# Fitting a nanobody to VP5

The surface of VP5 covered by this nanobody combines strands, a helix and nearby loops. It offers hydrophobic side chains to pack against, along with polar side chains and exposed backbone for hydrogen bonding.

The target sequence is: MNVFVYSMRDIKSDFMAPTYSSNDAVAMRNFESAIEQSHDVLFTHRSDFQLFRIGSFDTDTGVLTPEKLPVLIKDGKDVVG

The starting nanobody is: DVQLVESGGGLVQPGGSLRLSCAASGFTSNPYSMGWFRQAPGKEREFIGAINVDVGLKYYAISERGRFTISRDNSKNTLYLQMNSLRPEDTAVYYCAAAYFLLGLVDSASNWAYWGQGTLVTVSS

Folding the sequences together gives this model.
Amino acid sequence: MNVFVYSMRDIKSDFMAPTYSSNDAVAMRNFESAIEQSHDVLFTHRSDFQLFRIGSFDTDTGVLTPEKLPVLIKDGKDVVG
Amino acid sequence: DVQLVESGGGLVQPGGSLRLSCAASGFTSNPYSMGWFRQAPGKEREFIGAINVDVGLKYYAISERGRFTISRDNSKNTLYLQMNSLRPEDTAVYYCAAAYFLLGLVDSASNWAYWGQGTLVTVSS
């Protein structure tokens, strides 16, 4: 099974520990929900956070294939709600 | 509002088994990850295991290797923990946790946004 690898970036510090999603749409929805439902800095400082796709991972072979450069999927400043 | 409700705790003899349940409600989309932690008296919360809900990948603490199994019923949004070969040192309050997006490593409790109230498991003769 091939899955995509994402990382949230805090522009004030660094890229956070990566995580997996089946595609960009799922990752984006979850990023938006995390911001919208947050009672903390994710909600109040959302413009500091960005979602990137950084590669793919094959769960059958264990092969990790990085993106040439991180691909911006969603900027926290563009999350409505 | 987001709620996680654990059930299935109780008193069990050493060598016994229990299945814990965690019913999740109030999420605007499926949580990205769900997991189990436990806390024994006087100790920090300890990671047991987690599942990435979207892709089905599972993570287990090395200490629980082979005894505990995580599963999820997608239709009921319910997470399970099957615990076998229970020992007195497994006595703890067991917590369900969830997050839309984990902000760090899966085995750190501080990275999980939503928590249940816990269910007590006592393993004693």

All structures and outcomes here are predicted by a model, not measured in an experiment. Residues are numbered sequentially along each chain, without an antibody numbering scheme. Each mutant is built from, and compared with, the best design so far, called the template.

## 1. L57→F

With L57→F in CDR2, predicted binding improves. Leucine lies against target Y20 and T59, and phenylalanine keeps both while reaching V3. The larger ring probably covers this mostly hydrophobic patch more fully. This mutant becomes the template.

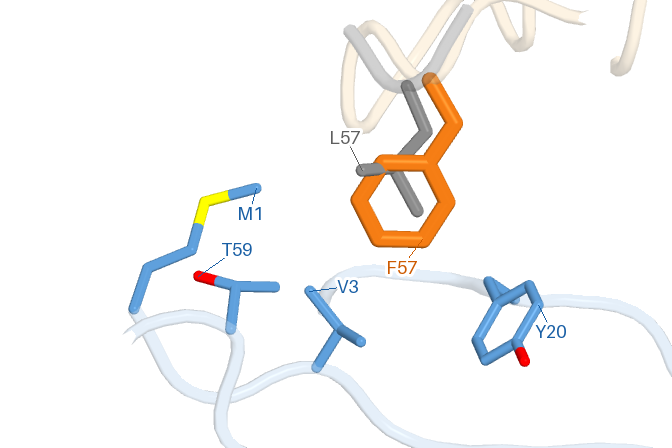
L57→F, with the old side chain in gray, the new in orange, and target M1, V3, Y20 and T59 in blue. In every panel, a dashed line is a polar contact in that particular model; the discussion ignores those that don't recur across predictions.

## 2. Y114→H

The CDR3 mutant Y114→H shows essentially unchanged predicted binding. Either ring only grazes target Q37, suggesting a peripheral position. Elsewhere, binder P31 gains contacts while Y32 and Y100 lose some, with no clear net effect. The template keeps Y114.

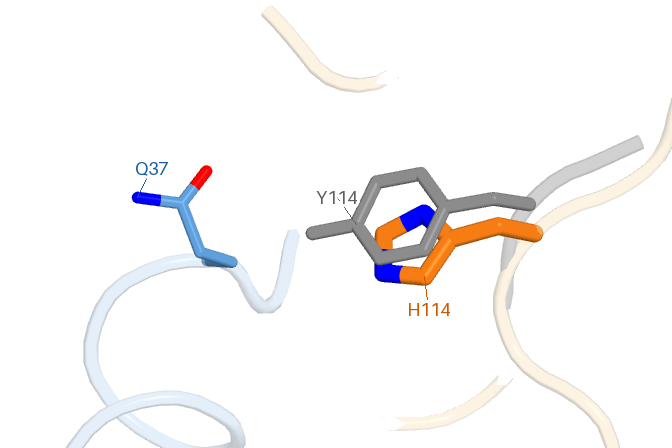
Y114→H beside target Q37.

## 3. F57→G

When it comes to F57→G, modelled binding gets worse. The mutant cannot be placed reliably, so its contacts are unknown. Glycine has no side chain, however, and presumably forfeits the ring's packing against target V3, Y20 and T59. F57 stays.

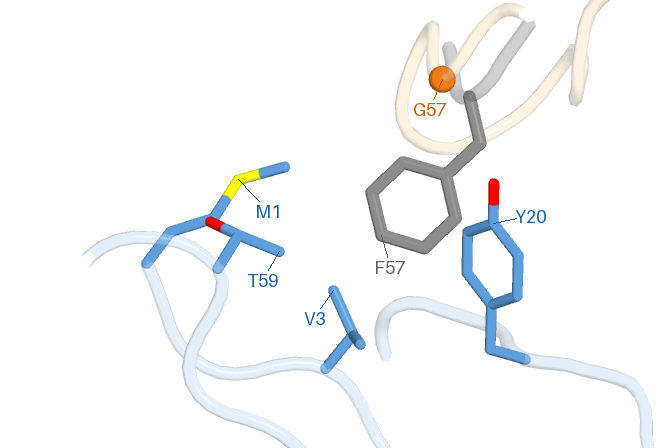
F57→G near target V3, Y20 and T59.

## 4. F101→N

For F101→N in CDR3, predicted affinity is similar to the template's. Phenylalanine nestles among target M8, T19, N30, F31 and L51, whereas the smaller, polar asparagine makes only glancing contacts. Losing so much packing would ordinarily be costly, and the contacts do not explain the tolerance. F101 is retained.

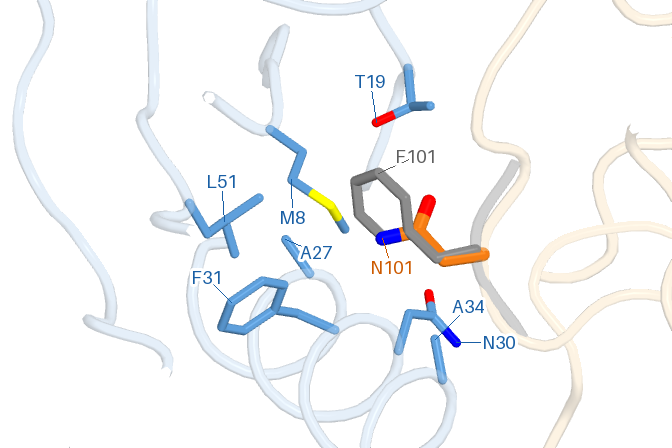
F101→N among target M8, T19, N30, F31 and L51.

## 5. F101→V

With F101→V, computed binding holds about steady. Valine rests on target A34 in place of the ring's partners, and the backbone of binder Y100 loses its hydrogen bond to target N30. The template is unchanged, but F101 again seems less important than its contacts suggest.

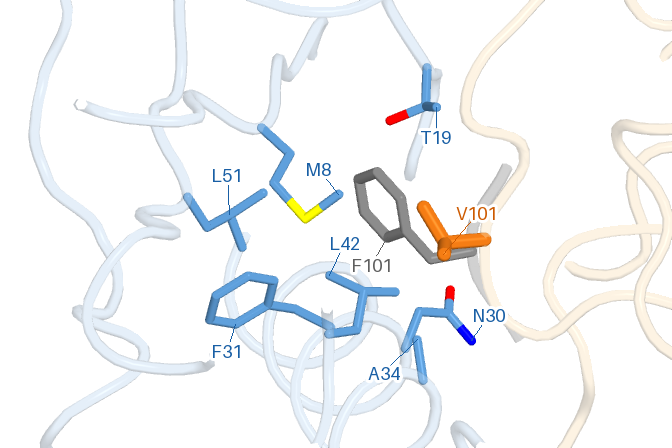
F101→V among target M8, F31, A34 and L51.

## 6. D54→S

The CDR2 mutant D54→S shows reduced predicted binding. Aspartate hydrogen-bonds to the side chain and backbone of target S22 and leans on V26. Serine keeps the S22 bonds and adds one to S21, but gives up V26, while binder F101 loses target F31. The lost packing or charge may outweigh the added bond. D54 stays.

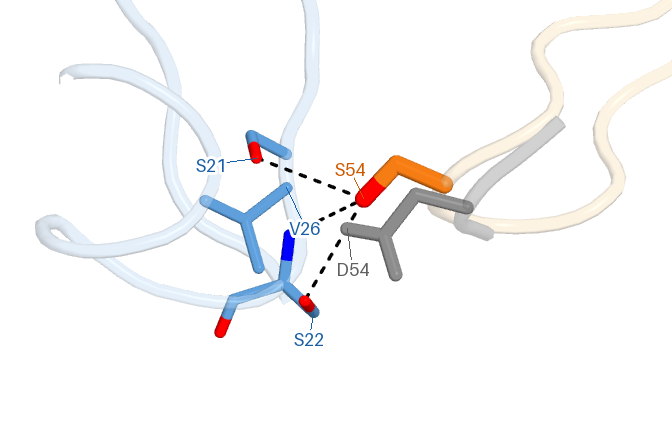
D54→S beside target S21, S22 and V26.

## 7. D54→E and Y114→R

When D54→E is paired with Y114→R, modelled binding gets worse. No trustworthy structure emerges for this mutant. Glutamate may be too long to reproduce aspartate's bonds to target S22, but its effect cannot be separated from the arginine's. Neither is kept.

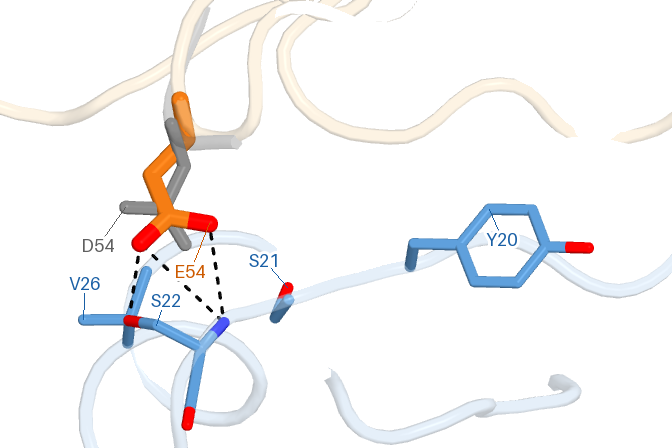
D54→E near target Y20, S21, S22 and V26.

## 8. F57→Y

For F57→Y, predicted affinity is lower. Tyrosine still meets target V3 and Y20 but loses T59. Its added hydroxyl may be awkward to accommodate in a patch that suits a nonpolar ring. The template keeps phenylalanine.

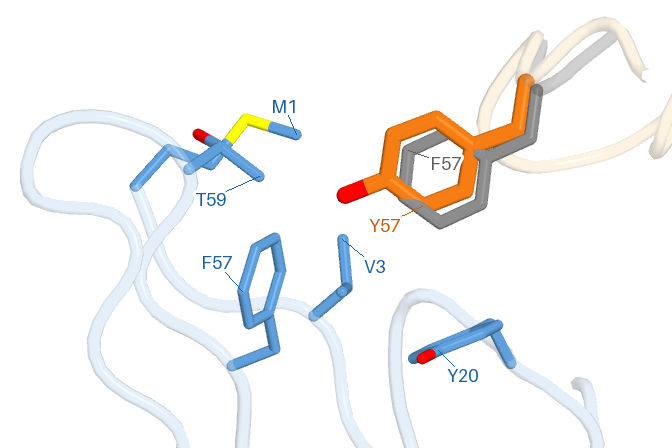
Binder F57→Y with target V3, Y20, T59 and the target's own F57.

## 9. Y32→N and Y100→F

With Y32→N in CDR1 and Y100→F in CDR3, computed binding remains much the same. Asparagine preserves the hydrogen bond to the backbone of target Y20 and trades packing on T19 for a hydrogen bond. Phenylalanine still covers target S33, A34 and Q37, although the backbone bond to N30 disappears. Largely conserved contacts may explain the tie, and neither substitution is adopted.

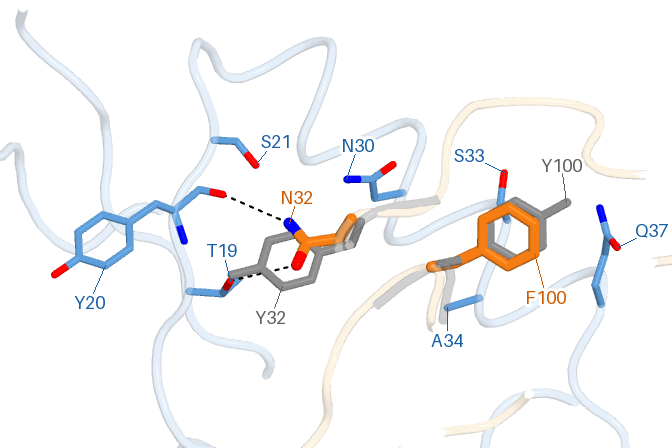
Y32→N and Y100→F with target T19, Y20, N30, S33, A34 and Q37.

## 10. S29→D

The CDR1 mutant S29→D shows about the same predicted binding. Serine touches target R29 and hydrogen-bonds to S33. Aspartate instead forms a salt bridge with R29, while binder Y100 loses its backbone bond to target N30. The charge pair may merely offset these losses. The template is unchanged.

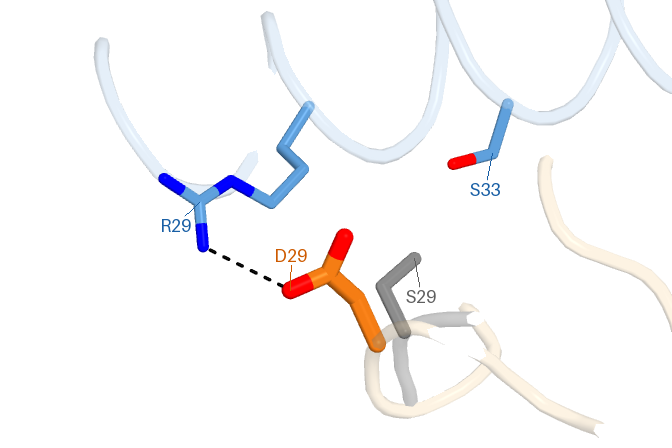
Binder S29→D beside target R29 and S33.

## 11. Y32→G and N52→E

When Y32→G is combined with N52→E in CDR2, modelled binding gets better. Both original residues hydrogen-bond to the backbone of target Y20. Those bonds vanish, as does packing on target T19, and glycine only brushes N30. In exchange, binder E52 and V55 both settle against Y20.

Removing the bulky tyrosine may let CDR2 sit more favorably, but neither substitution can be credited alone. Both enter the template.

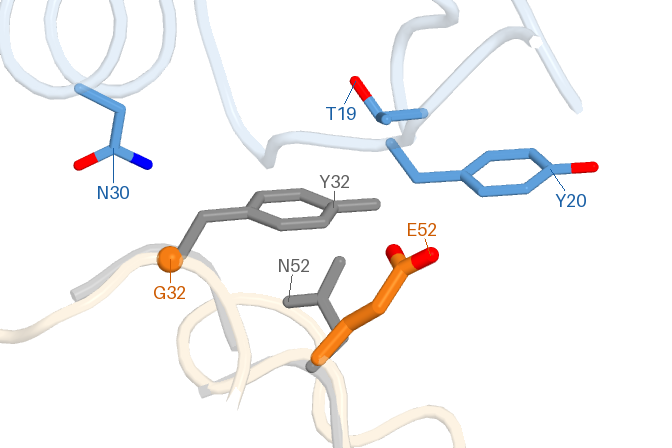
Y32→G and N52→E with target T19, Y20 and N30.

## 12. S29→H

For S29→H, predicted affinity is higher. In this template serine contacts only target R29. Histidine spans R29, N30 and S33 and hydrogen-bonds to S33, so its polar ring appears to suit this polar helix face, even though binder L103 loses target M16. H29 is carried forward.

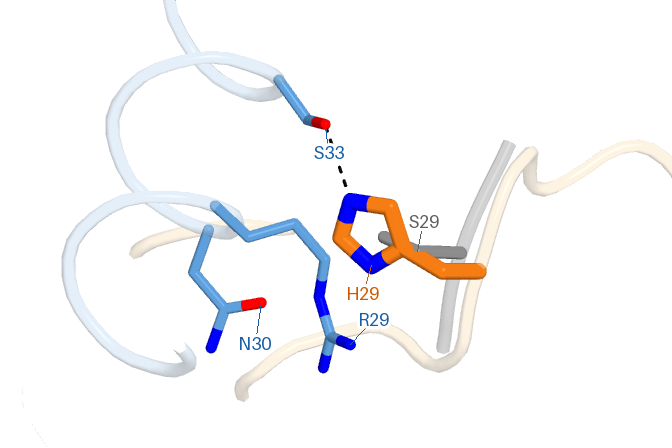
Binder S29→H against target R29, N30 and S33.

## 13. V55→F

With V55→F in CDR2, computed binding deteriorates sharply. Valine fits against target V3, Y20 and S21. Phenylalanine keeps V3 but exchanges the others for M1 and T59, suggesting that the ring is too large for valine's niche. V55 stays.

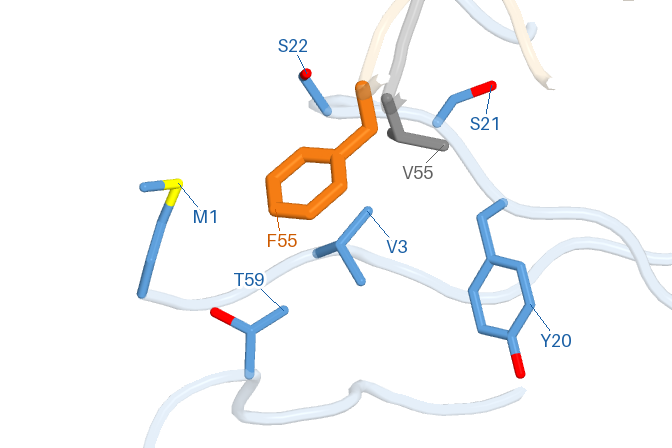
V55→F among target M1, V3, Y20, S21 and T59.

## 14. D54→Y

The D54→Y mutant shows greatly reduced predicted binding. Tyrosine retains target V26 and hydrogen-bonds to R29, but abandons S22, while binder H29 loses its packing on target S33. Taken with the serine mutant, this suggests that aspartate's value lies in engaging S22 and V26 together. D54 is retained.

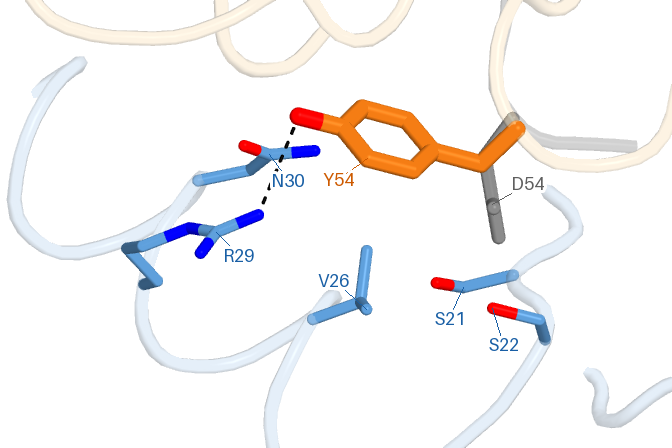
D54→Y near target S22, V26 and R29.

## 15. E52→P

As for E52→P, modelled binding gets much worse. Proline makes no lasting contact with VP5, so target Y20 loses its packing from this position, and also from binder V55. Proline's constrained backbone may distort CDR2. Binder F101 regains target T19, apparently to little benefit. E52 stays.

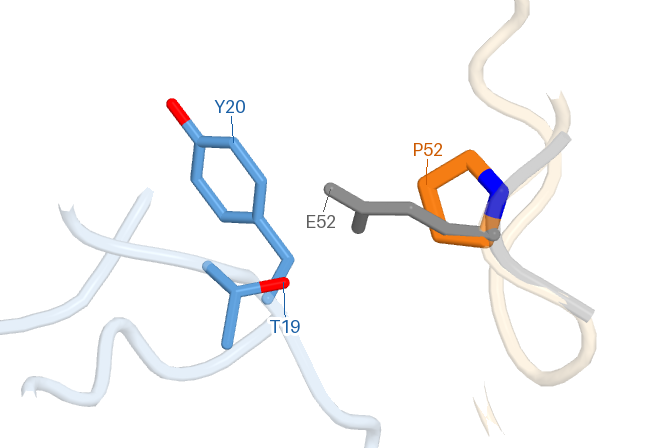
E52→P beside target T19 and Y20.

## 16. E52→D and Y100→F

For E52→D with Y100→F, predicted affinity is lower. The shorter aspartate scarcely reaches target Y20, and binder V55 loses that contact too. F100 keeps tyrosine's helix contacts and adds target N30, while binder L103 gains target M16 and binder L105 loses target A17.

Weaker packing around Y20 is a plausible cause, although neither substitution is tested alone. The template is unchanged.

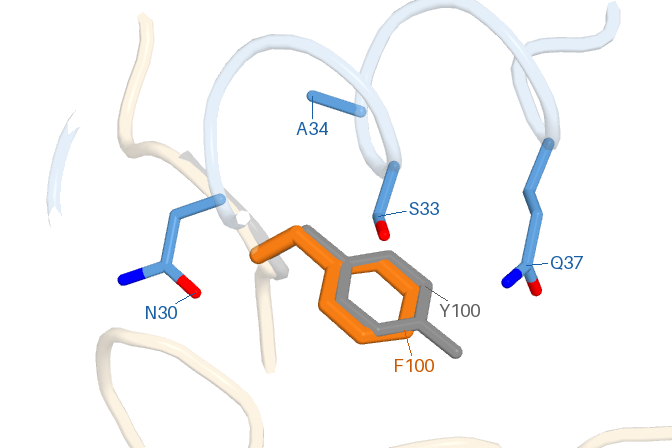
Y100→F against target N30, S33, A34 and Q37.

## The final design

The best design is mutant 12, which carries S29→H, Y32→G, N52→E and L57→F. Its predicted binding is far better than the starting nanobody's, and its interface is modelled with moderate confidence.

Its sequence is: DVQLVESGGGLVQPGGSLRLSCAASGFTHNPGSMGWFRQAPGKEREFIGAIEVDVGFKYYAISERGRFTISRDNSKNTLYLQMNSLRPEDTAVYYCAAAYFLLGLVDSASNWAYWGQGTLVTVSS

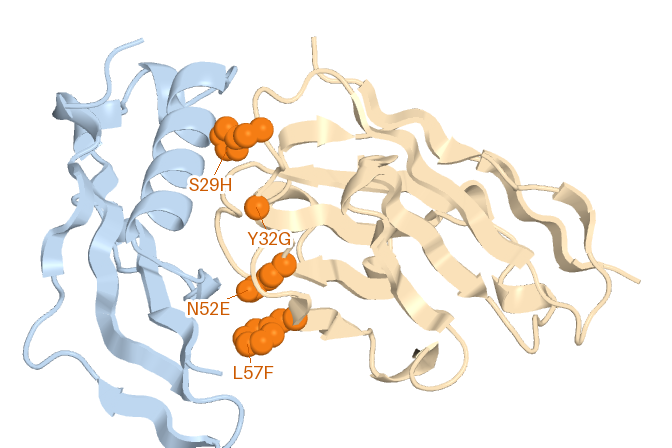
The final complex, with VP5 in pale blue, the nanobody in pale orange and the side chains that differ from the start as orange spheres.

## What VP5 wants from a binder

The predictions favor a closely fitted CDR2 around target V3, Y20, S21 and S22. That means glutamate at binder position 52 to reach Y20 (introduced together with glycine at 32), aspartate at 54 to engage S22 and V26, compact valine at 55, and a nonpolar phenylalanine ring at 57. On the target helix, they favor histidine at binder position 29, which both packs and hydrogen-bonds.

CDR3 supplies further packing through Y100, F101, L103 and L105, though position 101 tolerates smaller residues and the leucines are untested. The choices to avoid, by these predictions, lie in CDR2: above all proline at 52 and bulky rings at 54 or 55, and also serine at 54 and glycine or tyrosine at 57.